# A nanobody against an HMA domain-containing protein

The target, an HMA domain-containing protein from Chitinophagaceae (possibly one domain of it): MFIFMNNIKLPTYIKRDLRVLVFKTNLVSAKDVHRISPLMGDTPGILRWNVDEHDIDNVLRIETSWLLPGDIIRVLTNAGYLCEELPD

The starting nanobody (VHH): DVQLVESGGGLVQAGGSLRLSCAASGFTVSDAWMYWGRQAPGKGREWVSDIDPGSGDTMYASSVKGRFTISRDNAKNTLYLQMNNLKPEDTALYYCVKVNADGGFWYSLVWGQGTQVTVSS

This is the structural model for those sequences.
Amino acid sequence: MFIFMNNIKLPTYIKRDLRVLVFKTNLVSAKDVHRISPLMGDTPGILRWNVDEHDIDNVLRIETSWLLPGDIIRVLTNAGYLCEELPD
Amino acid sequence: DVQLVESGGGLVQAGGSLRLSCAASGFTVSDAWMYWGRQAPGKGREWVSDIDPGSGDTMYASSVKGRFTISRDNAKNTLYLQMNNLKPEDTALYYCVKVNADGGFWYSLVWGQGTQVTVSS
Repeated sequence: MFIFMNNIKLPTYIKRDLRVLVFKTNLVSAKDVHRISPLMGDTPGILRWNVDEHDIDNVLRIETSWLLPGDIIRVLTNAGYLCEELPD
Repeated sequence: DVQLVESGGGLVQAGGSLRLSCAASGFTVSDAWMYWGRQAPGKGREWVSDIDPGSGDTMYASSVKGRFTISRDNAKNTLYLQMNNLKPEDTALYYCVKVNADGGFWYSLVWGQGTQVTVSS
């Protein structure tokens, strides 16, 4: 059973525990932001993402209900990007 | 409402050509980051080609470079994928994707339903 959020189809059993994971990255340009879109779309569990390319840490925010920070770090580092979890 | 409708798939012999179309509504194709992806049966999704908004700069997966060409027709609000010298390995469901941006620069994806391409040897 699925629900829809921002045109993304989600299993209903996970909609109640949405969270935002936050990372420091080297996504420094609009081209970098564009190029990660297929990586995000090919990773089940990413609902939407935000990139603050003007921040000195190039902060990436990932909205998900079940992914762990290590999952995101693995996706980005396998694609050749730097990615580390930011503390609260 | 944003909608993406792919067409132009079919059965073709190896070495043949097809042109896929993605008719868009609810937005202007030249304003959005868009790409083609594909998924063969029993395999993961694969990015194929993308086109930058405004500039129209293109990129291709190494497996299709030199054979496939992404383009858009702004008057028809349509994204295209010209596929030449098709190989059996190109057999997949092909889909177009729009990168959606809301207020605050949050990104998400809008997917088409896909069009099947089958390449016989």

The site has a helical part, including target Lys31, Val33, His34, Arg35 and Pro38, and a strand part, including target Arg48, Trp49, Asn50 and Arg61. Numbering runs sequentially along each chain and follows no antibody scheme.

All structures and binding outcomes here are computational predictions, and none comes from an assay. Each step makes one mutation in the incumbent, the best binder so far, and compares the variant with it.

## CDR2 and the CDR3 loop

Problem 1. What does p.Asp52Tyr, in CDR2, do to binding?

Solution. Predicted binding is far weaker. Binder Asp52 has no steady target partner, yet with tyrosine the complex cannot be modelled confidently. Lost contacts do not explain this; perhaps the ring is too bulky beside the helix.

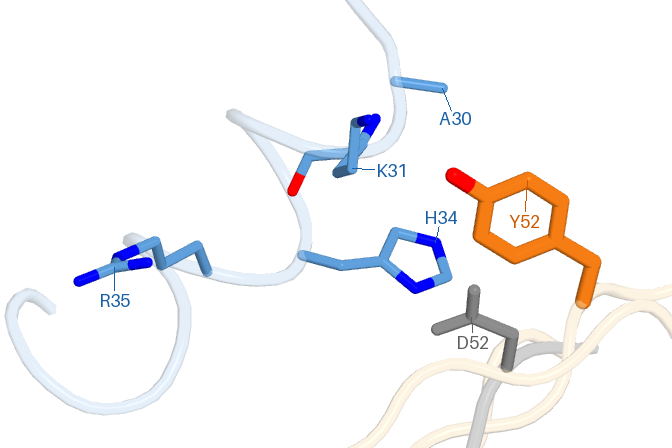
The mutation p.Asp52Tyr, with the old side chain gray, the new one orange, and target Ala30, Lys31, His34 and Arg35 blue. Each close-up shows one of several predicted models, with close polar atoms joined by dashes; the description keeps to bonds found in a majority of the models.

Problem 2. How does p.Gly104Pro, in CDR3, fare?

Solution. It is expected to enhance affinity, and the variant becomes the incumbent. Glycine's backbone hydrogen-bonds to target Asn50, which proline only grazes, but binder Asp102 gains a backbone hydrogen bond to target Arg48. Proline restricts backbone rotation and may hold the loop in a shape that suits the strand.

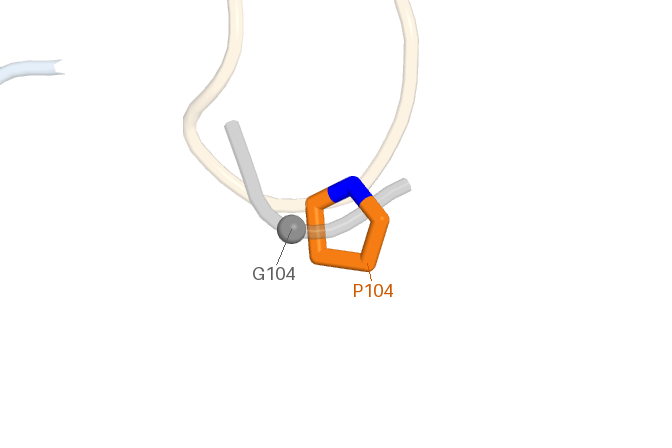
A close-up of p.Gly104Pro.

Problem 3. What follows from exchanging CDR3 aromatics with p.Trp106Tyr?

Solution. A large predicted loss. The tryptophan lies against target Arg48, Trp49, Asn50 and Arg61, whereas the tyrosine variant has no reliable placement. A broad indole can stack against flat arginine and amide groups, and a single ring may cover too little of them.

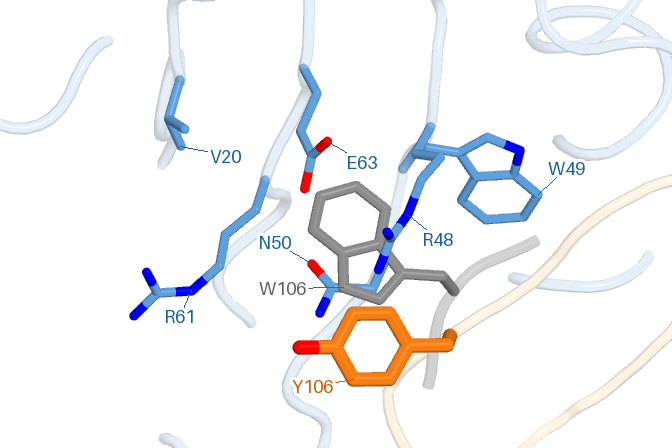
The mutation p.Trp106Tyr beside target Arg48, Trp49, Asn50 and Arg61.

Problem 4. Further along CDR3, what is the effect of p.Leu109Glu?

Solution. It is expected to reduce affinity sharply. Leucine rests on target Trp49, and with glutamate no convincing complex emerges. Pressing a carboxylate against that nonpolar ring would probably cost hydration with little in return.

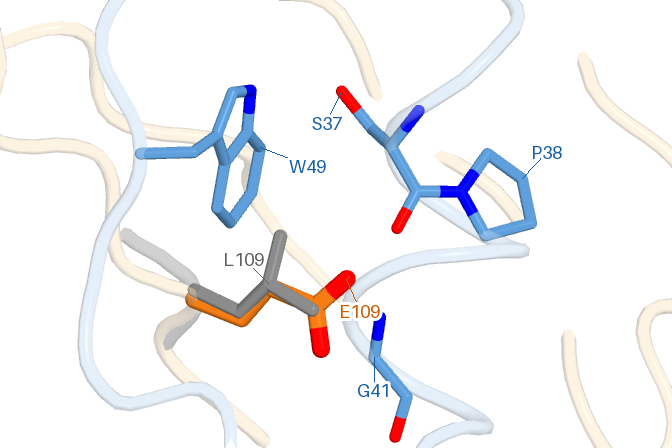
The p.Leu109Glu variant laid onto the earlier pose, with target Ser37, Pro38, Gly41 and Trp49.

## CDR1 and the strand-facing residues of CDR3

Problem 5. How does p.Trp33Tyr, in CDR1, compare with the incumbent?

Solution. Predicted binding is about the same, so the mutation is not carried forward. Either ring packs against target His34, which suggests that this contact does not need the whole indole.

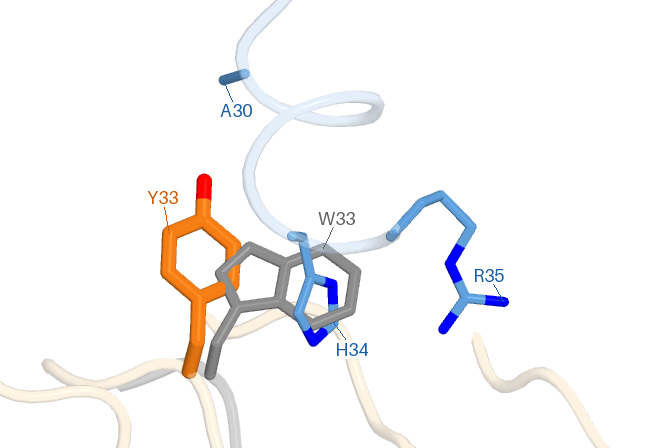
The mutation p.Trp33Tyr near target Ala30, His34 and Arg35.

Problem 6. What happens when CDR3 receives p.Phe105Pro?

Solution. Predicted binding is much weaker. The backbone of binder Phe105 hydrogen-bonds to target Asn50, and the proline variant cannot be placed with confidence. Proline removes both the aromatic ring and the amide hydrogen, and may impose a bend that suits position 104 but not its neighbour.

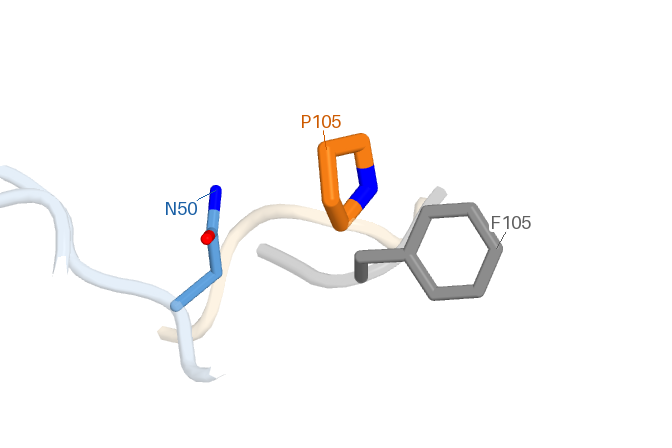
The mutation p.Phe105Pro with target Asn50.

Problem 7. What does the longer side chain of p.Ser108Met do in CDR3?

Solution. It brings a large predicted loss. Serine only brushes target Leu47, Arg48 and Trp49, and methionine leaves the binding mode uncertain. Light contact need not mean spare room: the longer chain may crowd the strand.

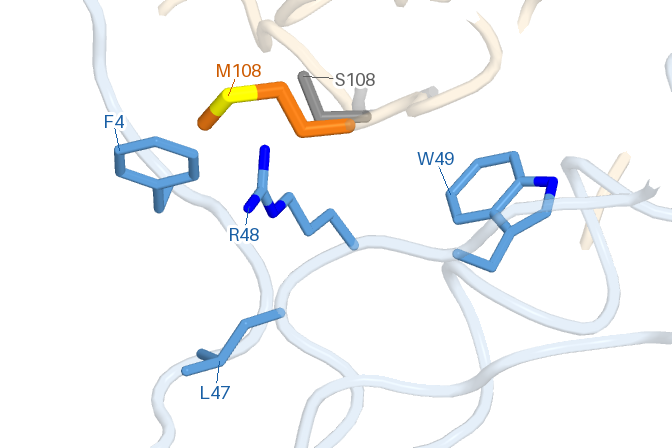
The mutation p.Ser108Met among target Phe4, Leu47, Arg48 and Trp49.

Problem 8. How does CDR3 respond to p.Leu109Gly?

Solution. The mutation is expected to reduce affinity greatly. Glycine has no side chain to replace leucine's contact with target Trp49, and no dependable pose results. Together with step 4, this suggests that the position needs nonpolar bulk, beyond simply being uncharged.

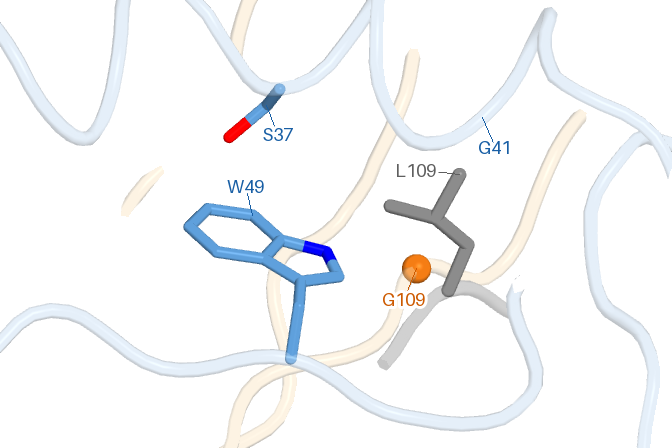
The mutation p.Leu109Gly near target Ser37, Gly41 and Trp49.

Problem 9. Back in CDR1, what comes of p.Trp33Phe?

Solution. Predicted binding is stronger, giving a new incumbent. Tryptophan touches target His34, while phenylalanine also reaches Ser37 and Pro38. Elsewhere, binder Arg45 now meets target Asp42, and binder Pro53 meets target His34. Since tyrosine makes little difference, a smaller ring alone seems insufficient; having no polar group may let phenylalanine settle closer to the helix.

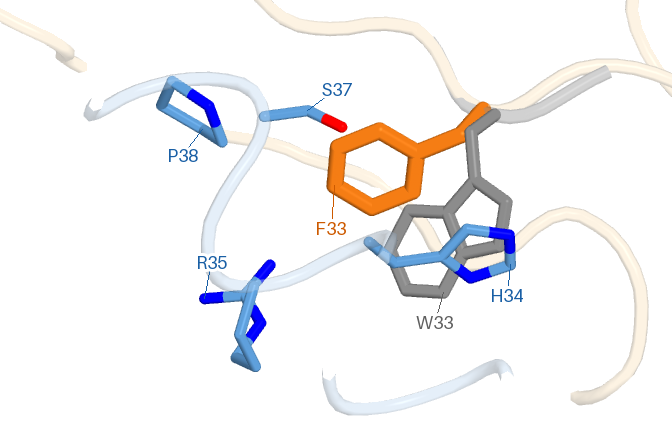
The mutation p.Trp33Phe with target His34, Arg35, Ser37 and Pro38.

Problem 10. What results from p.Tyr107Val, which puts a strand-favoring residue in CDR3?

Solution. A large predicted loss. Valine keeps tyrosine's main-chain hydrogen bond and packing with target Trp49 but no longer reaches target Val33. Binder Phe105 also loses its main-chain bond to target Val51, although binder Trp106 gains contact with target Val20 and Arg61. Tyrosine may anchor the loop by spanning helix and strand.

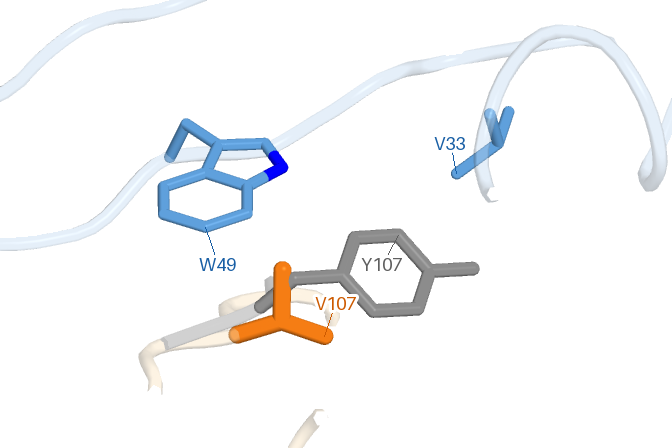
The mutation p.Tyr107Val beside target Val33 and Trp49.

Problem 11. How does an aliphatic side chain serve in CDR3, with p.Trp106Ile?

Solution. Predicted binding is far weaker. In this incumbent, tryptophan covers target Arg48, Trp49 and Asn50, while the isoleucine variant finds no trustworthy orientation. Read with step 3, this suggests that neither hydrophobicity nor a smaller aromatic can replace the wide, flat indole.

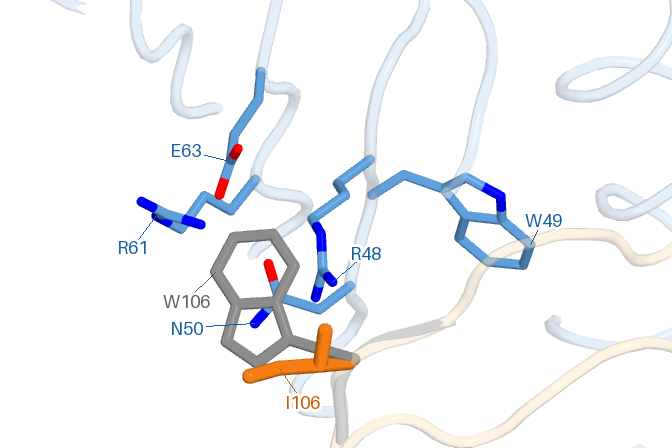
The mutation p.Trp106Ile with target Arg48, Trp49, Asn50, Arg61 and Glu63.

Problem 12. What does lengthening a CDR3 acid by p.Asp102Glu do?

Solution. Predicted affinity is essentially unchanged, and the incumbent stays. Glutamate keeps the salt bridge to target Arg48 but loses the backbone hydrogen bond to it, while binder Asp57 gains a salt bridge to target Lys31. These changes may offset each other.

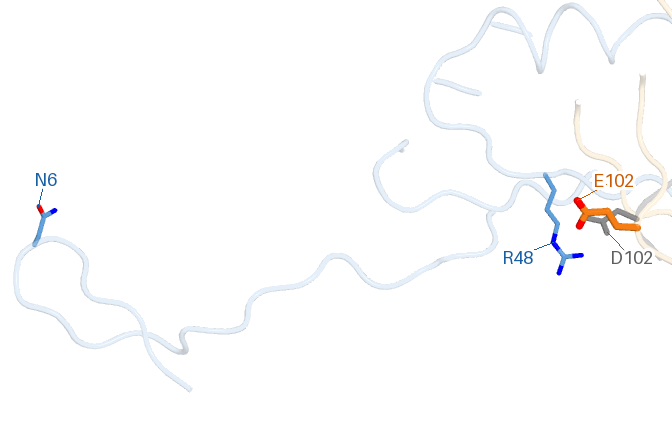
The mutation p.Asp102Glu near target Asn6 and Arg48.

## The helical face and the adjoining strand

Problem 13. In CDR2, how does p.Asp50Trp affect binding?

Solution. It gives a predicted gain and is carried forward. Aspartate forms a salt bridge with target Arg35, whereas tryptophan packs against both Arg35 and Pro38. Packing is lost between binder Arg45 and target Asp42, and between binder Met59 and target Arg35. Arginine and proline both sit well against aromatic faces, which plausibly outweighs these losses.

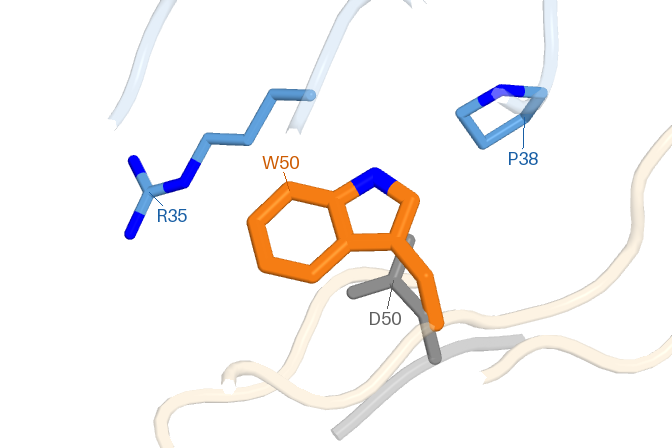
The mutation p.Asp50Trp beside target Arg35 and Pro38.

Problem 14. What is the outcome of p.Tyr35Met, in CDR1?

Solution. It is expected to reduce affinity substantially. Binder Tyr35 leans on target Pro38, and with methionine the complex is poorly defined. A flexible chain probably cannot offer proline the flat surface that a ring does.

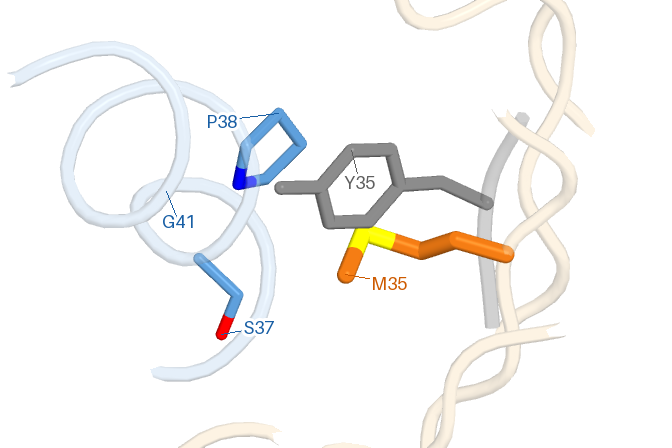
The mutation p.Tyr35Met with target Ser37, Pro38 and Gly41.

Problem 15. What follows from p.Tyr107Ala, in CDR3?

Solution. Predicted binding is much weaker. Tyrosine contacts target Val33 and Trp49 and pairs with the latter's backbone; the alanine variant has no credible pose. Alanine could in principle make the same backbone bond, so this result, like valine's, points to the large side chain.

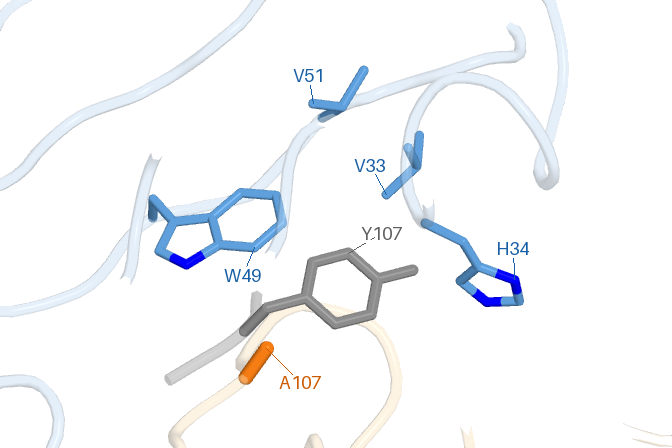
The mutation p.Tyr107Ala among target Val33, His34, Trp49 and Val51.

Problem 16. Near the base of CDR3, how does p.Val99Tyr fare?

Solution. The predicted loss is large. Valine makes only glancing contact with target Ser37, and with tyrosine the nanobody cannot be positioned reliably. The ring may collide with the helix or disturb the loop, though the contacts do not settle this.

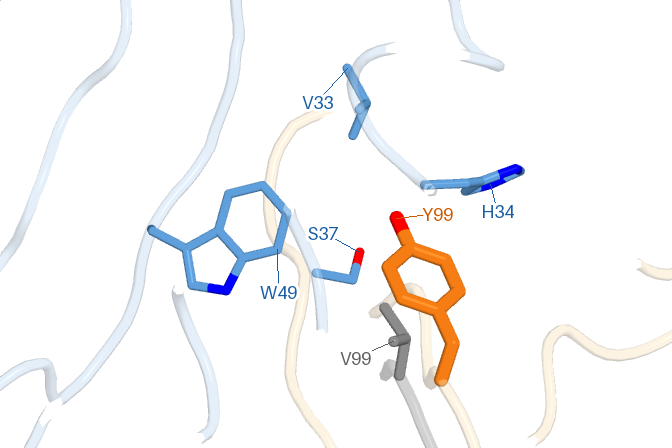
The mutation p.Val99Tyr near target Val33, His34, Ser37 and Trp49.

Problem 17. What is the effect of p.Asp57Glu, in CDR2?

Solution. Predicted binding holds about level, so aspartate stays. Both acids form salt bridges with target Lys31 and Arg35. Those long, flexible partners can presumably adjust to an extra methylene, making charge more relevant than length.

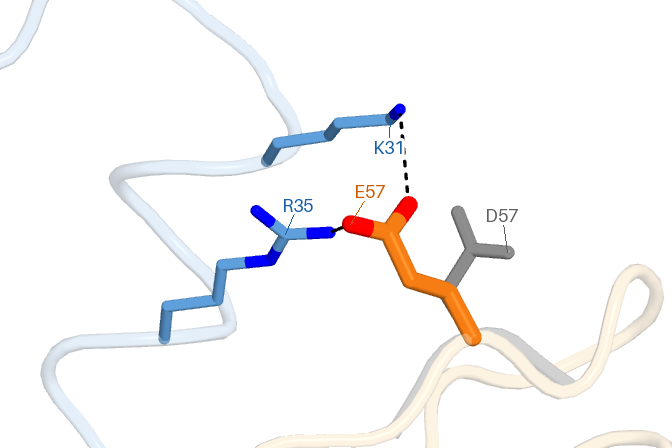
The mutation p.Asp57Glu beside target Lys31 and Arg35.

Problem 18. What does an amide do in CDR1, with p.Tyr35Asn?

Solution. It produces a large predicted loss. The ring that meets target Pro38 is gone, and the modelled complex is unreliable. With both polar asparagine and nonpolar methionine disfavored, aromatic shape is the likely requirement.

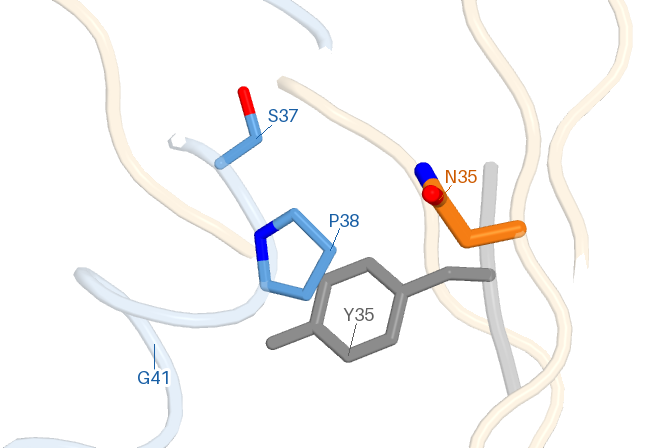
The mutation p.Tyr35Asn near target Ser37, Pro38 and Gly41.

Problem 19. How does p.Trp106Tyr behave in CDR3 now that the binder carries Phe33 and Trp50?

Solution. Predicted binding is again far weaker. Tryptophan still lies across target Arg48, Trp49 and Asn50, and tyrosine again yields no well-supported pose. The changes at the helix apparently do not relieve the need for an indole at the strand.

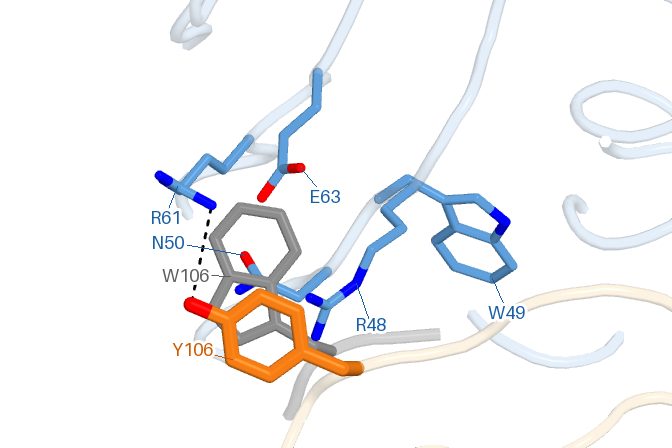
The mutation p.Trp106Tyr with target Arg48, Trp49, Asn50, Arg61 and Glu63.

## The whole interface

The best design is the incumbent from step 13, p.Trp33Phe/p.Asp50Trp/p.Gly104Pro. Its predicted binding is far stronger than that of the start, and its interface is modelled with confidence.

Its sequence: DVQLVESGGGLVQAGGSLRLSCAASGFTVSDAFMYWGRQAPGKGREWVSWIDPGSGDTMYASSVKGRFTISRDNAKNTLYLQMNNLKPEDTALYYCVKVNADGPFWYSLVWGQGTQVTVSS

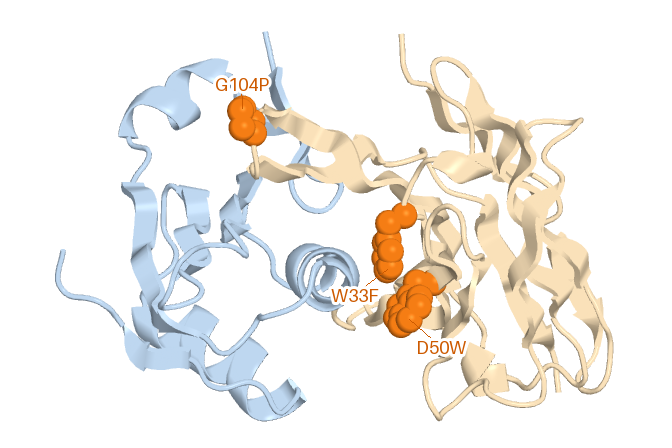
The final complex, with the target pale blue, the binder pale orange, and side chains that differ from the start as orange spheres.

At the helix, the predictions favor aromatic rings around target Pro38, supplied by binder Phe33, Tyr35, Trp47 and Trp50. Beside them, binder Asp52 pairs with target Arg35, and binder Asp57 with target Lys31 and Arg35. The binder's framework residues Arg45 and Trp111 add contacts at target Gly41, though no step tests them or binder Trp47.

At the strand, the predictions favor backbone pairing supported by large side chains. Binder Phe105 and Tyr107 bond to the main chain of target Val51 and Trp49, respectively. Binder Trp106 spreads over target Arg48 to Asn50, binder Tyr107 links target Val33 with Trp49, and binder Leu109 adds nonpolar contact with that same tryptophan. Proline is preferred to glycine at binder position 104, and either acid at 102 pairs with target Arg48.

In the binder, the predictions disfavor smaller side chains at 35, 106 and 107, glutamate or glycine at 109, proline at 105, and added bulk at 52, 99 and 108. They favor a nanobody that lays rings on the helix, meets the target's basic residues with acids, and keeps CDR3 paired along the strand.